Q: How does a small protein grip a site that combines the exposed backbone of a strand edge with helices bearing both greasy and charged side chains? That is the problem posed by this Fis family transcriptional regulator from Gammaproteobacteria.

Target: MRKTDKKTENQLRVILTDVCNHALETYPGFQWLTHQVNYSSFPDSLRIVCVFDIRENLSHFLAEQGKPALDTLIHQKLNAAGIRLKKPASQIHYDTEESCALENNGQWAERLR

Starting 72-residue minibinder: DEEDEELVEYEIYEDEDDGVEVSVYFGEKDSKGRAIFIFTLKKRNYSITVYYREEKLKSLAKELAEEFLKEQ

The two are predicted to dock like this:
Amino acid sequence: MRKTDKKTENQLRVILTDVCNHALETYPGFQWLTHQVNYSSFPDSLRIVCVFDIRENLSHFLAEQGKPALDTLIHQKLNAAGIRLKKPASQIHYDTEESCALENNGQWAERLR
Amino acid sequence: DEEDEELVEYEIYEDEDDGVEVSVYFGEKDSKGRAIFIFTLKKRNYSITVYYREEKLKSLAKELAEEFLKEQ
Repeated sequence: MRKTDKKTENQLRVILTDVCNHALETYPGFQWLTHQVNYSSFPDSLRIVCVFDIRENLSHFLAEQGKPALDTLIHQKLNAAGIRLKKPASQIHYDTEESCALENNGQWAERLR
Repeated sequence: DEEDEELVEYEIYEDEDDGVEVSVYFGEKDSKGRAIFIFTLKKRNYSITVYYREEKLKSLAKELAEEFLKEQ
């Protein structure tokens, strides 16, 4: 892994820690988030998944325009760090613990593949 | 050792079996004394990081990171 990839990784951690704090304080049912990246095809490979507890809470978040609001926040923070996503709406995903339990027997590695 | 460290507390350890690095960071505590836990696992060019506040999610973050290795 290159030195510039390590700097980028640190930037992502700082940015997404801030996003996680914001989401935990703002959106009922928000639990955690994750990002995955392959540095050989960054930034296109960056995948962010925001996880809520149950489907009802995610549905409420979506009904209140939560996705465009949170996508925009993440996109703005990444842009400020010089990380420019071509398709942020398709690189930022929303999911639930309930769906993973029902569809993947709680196995997040399988679901995030 | 030039890391950009706005994060306050971390642990770093390596699993030497396949060039896997595991990093644990903690964000600064907010005004209510709560911090974000950060669990990063990377192998070669692939990285997965989990961000969570509740300590009960630590085992989930560890399991997710470990299973990511099996698929890479």

A: In the starting model, the binder's fourth strand pairs with target residues 33 to 39, its sheet and loops meet the target helix bearing R13, and its helix covers target W32 and W108. Nothing is measured in a lab; every structure and outcome is a computed prediction. Each design is compared with the parent sequence, the best so far, and its mutations carry forward only if it does better.

Q: Do L7→I and E67→L give the binder better affinity than the parent sequence has?

A: No, predicted affinity is poorer. In the first strand, I7 loses the contact L7 makes with target V14, perhaps because it branches closer to the backbone. In the helix, L67 still touches target A109. Binder Y25 also loses its hydrogen bond to target R13.

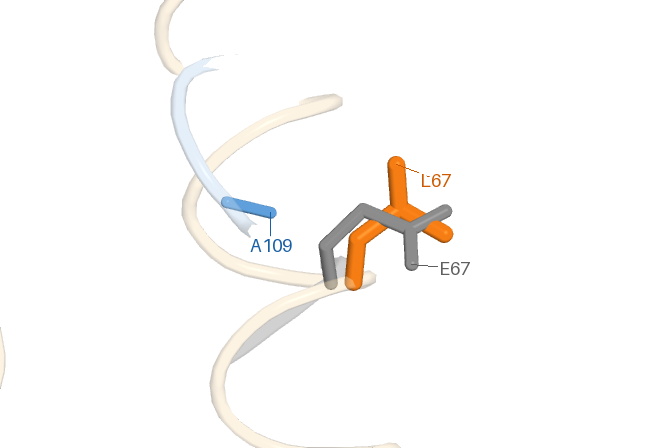
E67→L beside target A109, with the old side chain gray, the new one orange and target residues blue. Each close-up shows one of several predicted models, with close polar atoms joined by dashes; the text follows the consensus of the predictions, so the two can differ.

Q: Is binding preserved with Y46→M and Y52→K, both in the pairing strand?

A: No, predicted binding is reduced. M46 touches target N38 but lacks tyrosine's hydrogen bond to it. K52 leans on target W32, which Y52 only grazes, while binder L57 and L64 leave that ring. Either change could be responsible.

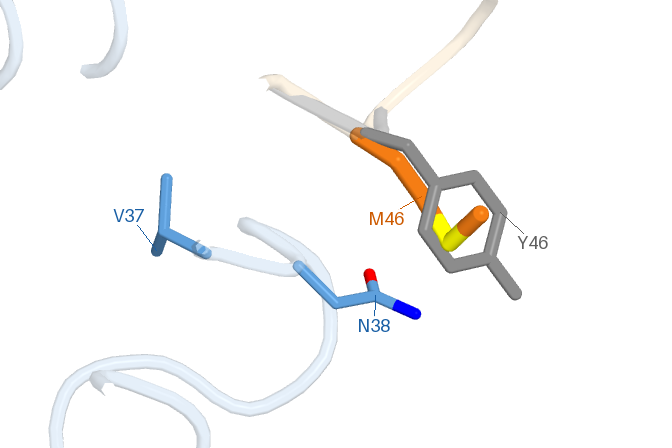
Y46→M with target V37 and N38.

Q: Can R53→Q and L57→T be regarded as beneficial for engaging the target?

A: No, they are predicted to be detrimental. From its loop, R53 hydrogen-bonds to target N21 and forms a salt bridge with target E25; the shorter, neutral Q53 keeps only the contact with target L24. In the helix, T57 loses target W32, as do binder L60 and L64.

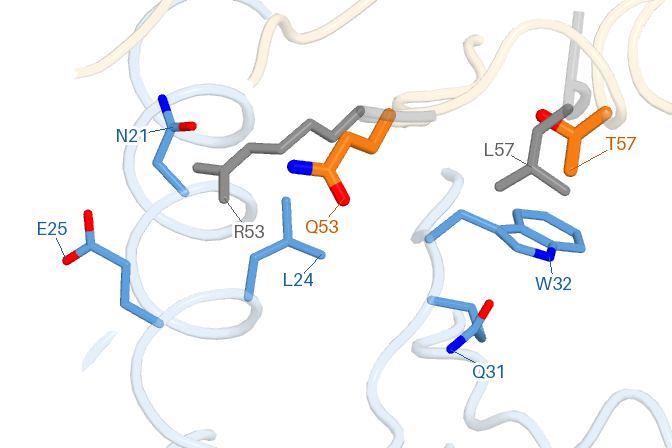
R53→Q and L57→T with target N21, L24, E25 and W32.

Q: Do S47→A and T49→S improve affinity?

A: Yes, predicted affinity is better, and this becomes the parent sequence. Both positions keep their backbone hydrogen bonds, 47 to target V37 and 49 to target T34 and H35. S49 gives up threonine's packing against H35. Smaller side chains may let the strands settle together, though the contacts show no clear cause.

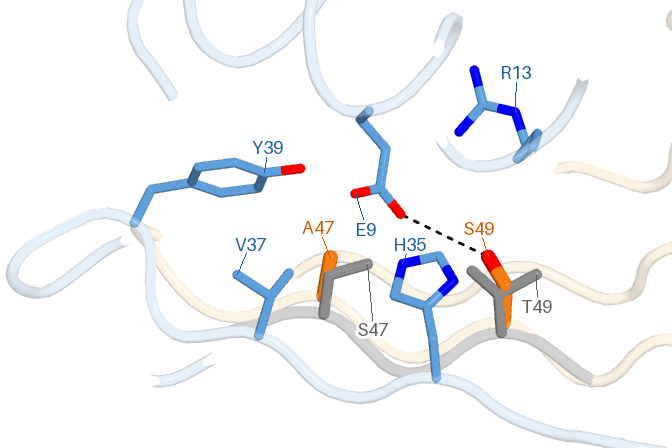
S47→A and T49→S with target E9, R13, H35 and V37.

Q: Does binding hold up with Y46→Q and E71→P?

A: No, it falls in the prediction. Q46, although polar, does not reproduce the hydrogen bond to target N38. P71 loses a marginal contact with target R113, and proline may disturb the end of the helix. Binder L64 loses target W32, W108 and L112, despite new helix contacts elsewhere.

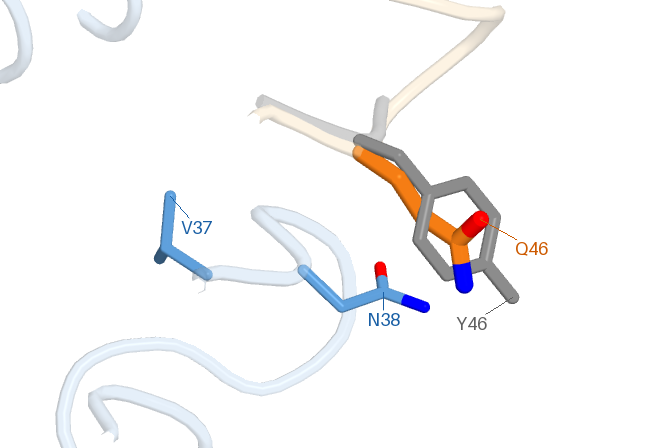
Y46→Q with target V37 and N38.

Q: Are E3→I and K42→I beneficial?

A: Yes, the pair is predicted to help, and both carry forward. Position 3 has no stable target contact either way. In the third strand, I42 keeps lysine's contact with target M1 without placing a positive charge near target R13, which plausibly relieves repulsion. Binder L57 also settles onto target W32.

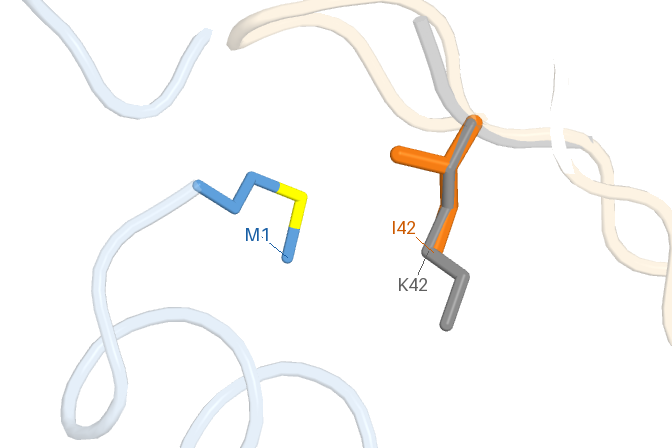
K42→I beside target M1.

Q: Do Y51→V and E67→K yield better affinity?

A: No, predicted affinity is far poorer. Y51 reaches from the pairing strand to target R13, L16, T17, C20, L33 and H35, and hydrogen-bonds to H35. Valine keeps the backbone pairing but loses R13, T17 and H35, probably leaving this pocket underfilled. K67 adds a hydrogen bond to target Q107, without rescuing the design.

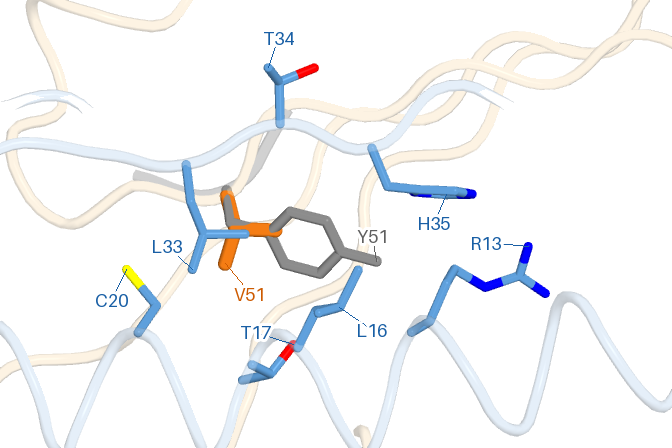
Y51→V among target R13, L16, T17, C20, L33 and H35.

Q: Is binding preserved with E5→L and Y25→Q?

A: It is predicted to be preserved and improved, giving a new parent sequence. Loop residue E5 has no lasting target contact, whereas L5 lies against target R13, V14 and T17, taking over from binder L7. Leucine plausibly suits the nonpolar parts of that helix face. In the second strand, Q25 retains tyrosine's packing and hydrogen bond with target R13.

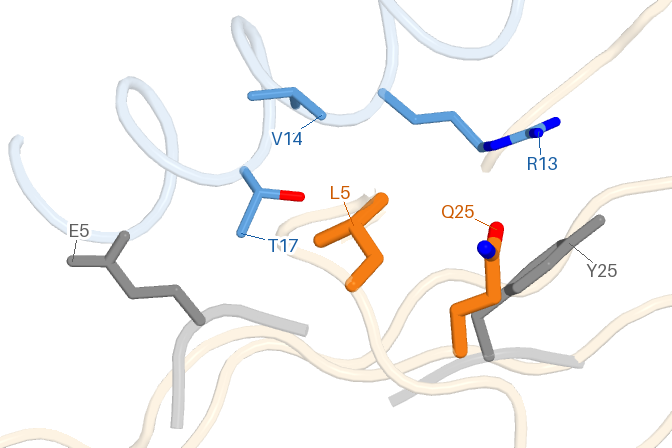
E5→L and Y25→Q with target R13, V14 and T17, the old binder laid onto the new pose.

Q: Do Y51→R and R53→A benefit engagement?

A: No, they are predicted to be strongly detrimental. R51 still hydrogen-bonds to target H35 but loses packing against target R13, L33 and H35, suggesting that a flexible, charged chain replaces the ring poorly. A53 also forfeits the bonds to target N21 and E25, so the blame cannot be divided.

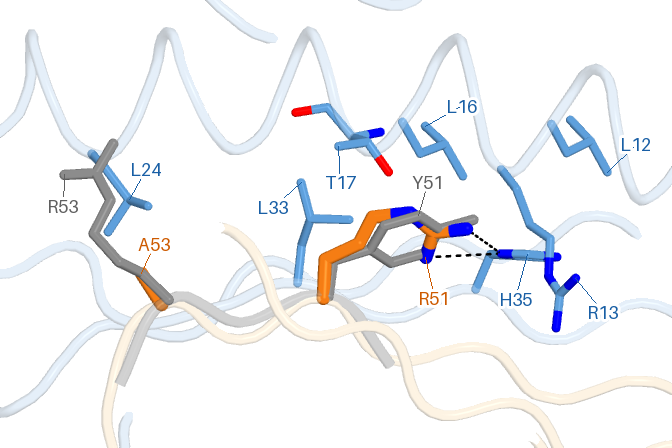
Y51→R and R53→A with target R13, L16, T17, L24, L33 and H35.

Q: Do Y46→L and I48→Q raise affinity?

A: No, predicted affinity is much poorer. L46 touches target N38 without hydrogen-bonding to it. Q48, in the pairing strand, stays against target Q36 and gains a hydrogen bond to target T34, while binder F68 loses Q36. Enclosing a polar amide here may cost more than the new bond repays.

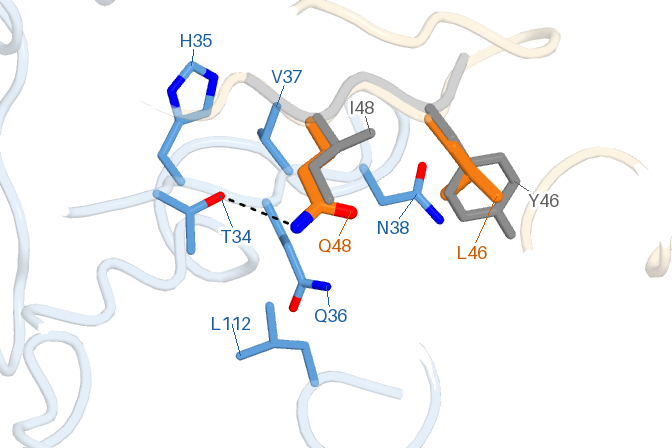
Y46→L and I48→Q with target T34, Q36, N38 and L112.

Q: Is binding preserved when Y46→L comes with I36→T?

A: Yes, in the prediction it is essentially preserved, so the parent sequence stays. Loop residue T36 keeps target T17 and C20 and hydrogen-bonds to target N21. The bond from position 46 to target N38 disappears, as do the salt bridges from binder R34 and R53 to target E25. Either these losses are tolerable or T36 offsets them.

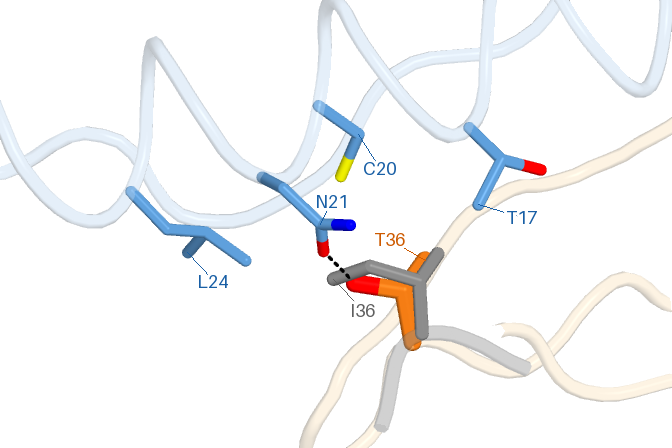
I36→T with target T17, C20 and N21.

Q: Can T40→S and I48→Q be considered beneficial?

A: No, they are predicted to do considerable harm. S40, in the third strand, gains a hydrogen bond to target R13, and Q48 again bonds to target T34. Binder N45 and Y46 lose their bonds to target S40 and N38, respectively. Suspicion grows around Q48, which appears in another large decline.

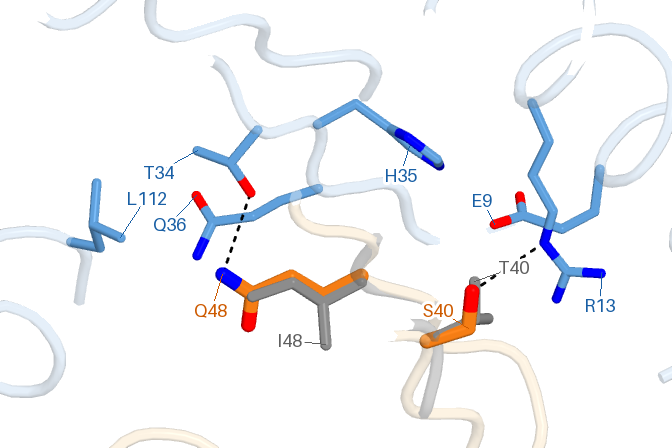
T40→S and I48→Q with target E9, R13, T34 and Q36.

Q: Do Q25→F and Y46→L give better affinity?

A: No, predicted affinity is poorer. F25 rests against target R13 but cannot hydrogen-bond to it as tyrosine and glutamine do, and L46 again lacks the bond to target N38. Since L46 is tolerated alongside T36, the lost R13 bond is a plausible contributor.

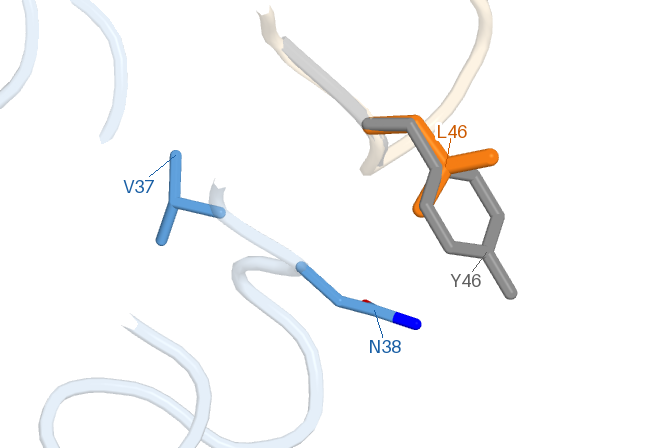
Y46→L with target V37 and N38.

Q: Does binding survive D4→W and L64→R?

A: It is predicted to be greatly reduced. Loop residue W4 only brushes target V14. In the helix, L64 nestles among target W32, W108, A109 and L112; arginine gains a salt bridge to target E97 but loses A109 and L112, and binder L60 leaves both tryptophans. A charge probably disrupts this greasy patch.

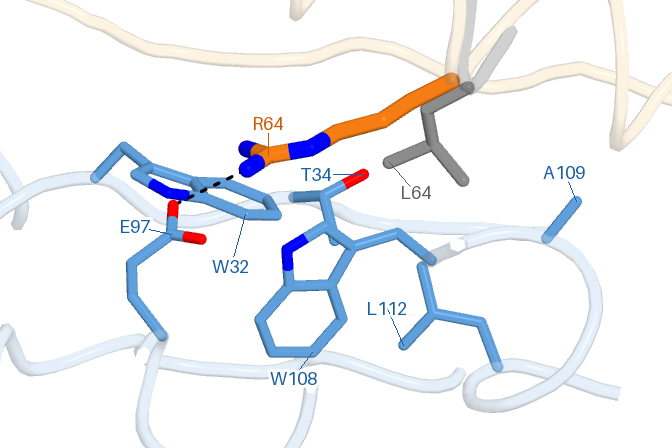
L64→R with target W32, E97, W108, A109 and L112.

Q: Are I38→V and I48→Q helpful for engagement?

A: No, they are predicted to be highly detrimental. V38, in the third strand, retains target R13, while binder L5 loses target R13 and V14. Q48 makes its usual bond to target T34. With three different partners it accompanies a large decline, which makes it the likely cause, although it never appears alone.

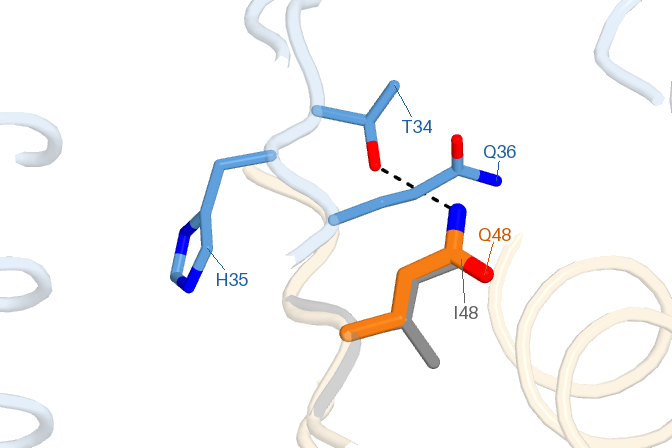
I48→Q with target T34, H35 and Q36.

Q: Do S49→T and E67→M strengthen affinity?

A: No, predicted affinity is poorer. T49 keeps serine's backbone bonds and its hydrogen bond to target E9, and adds packing against target R13 and H35. M67 still touches target A109, and binder L5 loses target T17. Threonine's methyl may crowd the interface, consistent with the earlier gain involving serine, but M67 could also be responsible.

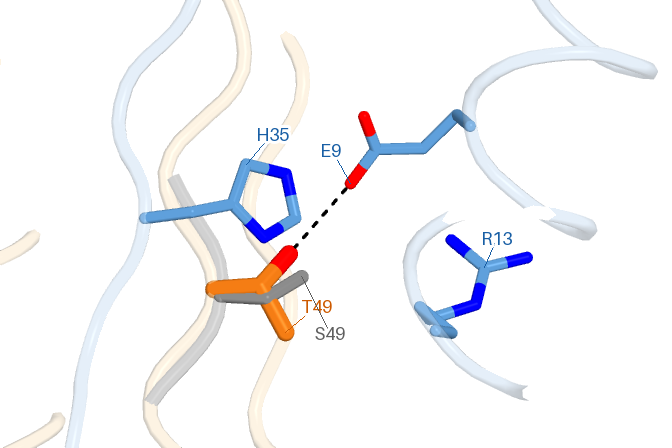
S49→T with target E9, R13 and H35.

Q: Is binding maintained with V24→I and Y46→K?

A: No, predicted binding is reduced. Position 24, in the second strand, makes no persistent target contact with either side chain. K46 touches target N38 without a hydrogen bond, like every other replacement there. That loss may contribute, as may a change within the binder's fold.

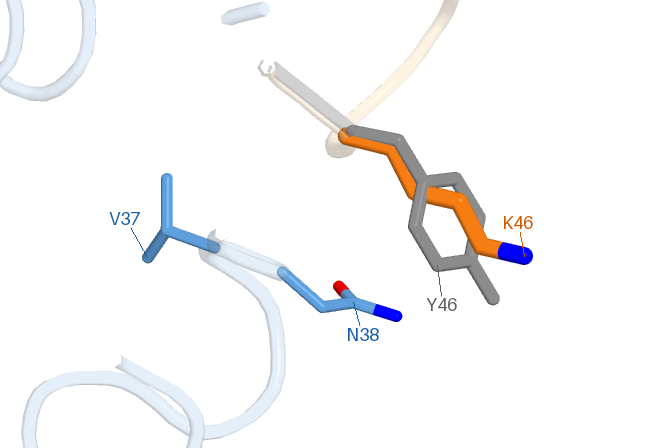
Y46→K with target V37 and N38.

Q: Can E55→D and E71→Q, both in the helix, be regarded as beneficial?

A: No, they are predicted to be severely detrimental. Position 55 stays clear of the target. Neutral Q71 touches target R113 but loses glutamate's salt bridge, and binder R53 loses its bridge to target E25. Lost charge pairing may matter, as may aspartate's weaker helix preference; the contacts do not fully explain so large a drop.

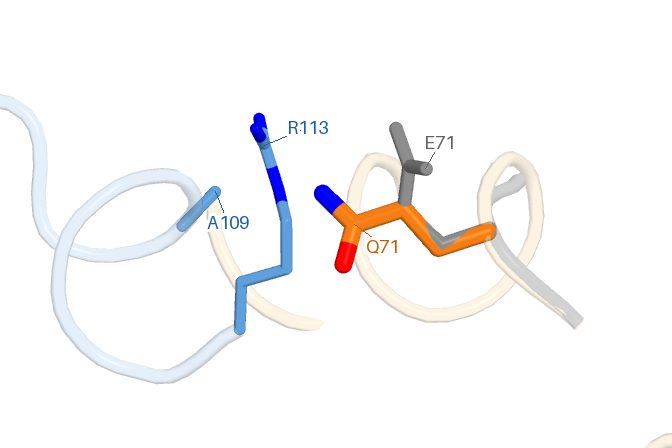
E71→Q with target A109 and R113.

Q: Which design is best overall?

A: The one combining E3→I, E5→L, Y25→Q, K42→I, S47→A and T49→S. Its predicted binding is far better than the starting design's, and its interface is modelled with confidence.

Final sequence: DEIDLELVEYEIYEDEDDGVEVSVQFGEKDSKGRAIFIFTLIKRNYAISVYYREEKLKSLAKELAEEFLKEQ

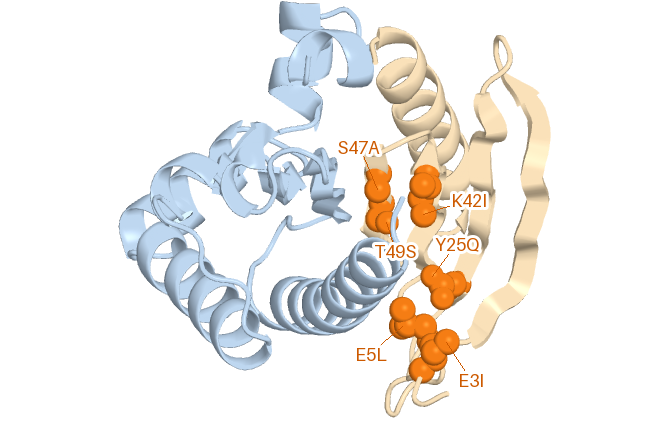
The final complex, with the target pale blue, the binder pale orange and side chains that differ from the start as orange spheres.

Q: What does this target want from a binder?

A: With the caveat that every mutation comes paired, the predictions favor a strand bonded to the target's exposed edge, with small residues at binder positions 47 and 49, isoleucine at 48 and tyrosine at 51 filling the pocket beside target H35. Tyrosine at 46 supplies a bond to target N38, though one design manages without it.

Around target R13, they favor leucine at binder position 5, a hydrogen-bonding side chain at 25 and an uncharged one at 42. On the binder's helix, they favor leucines at 57, 60 and 64 over the target's tryptophan patch. At the rim, they favor keeping binder R53 near target N21 and E25, and binder E71 opposite target R113.

They disfavor glutamine at binder position 48, a charge at 64 and loss of the ring at 51. In these models, a new hydrogen bond or salt bridge does not rescue a design that gives up well-fitted nonpolar side chains at those positions.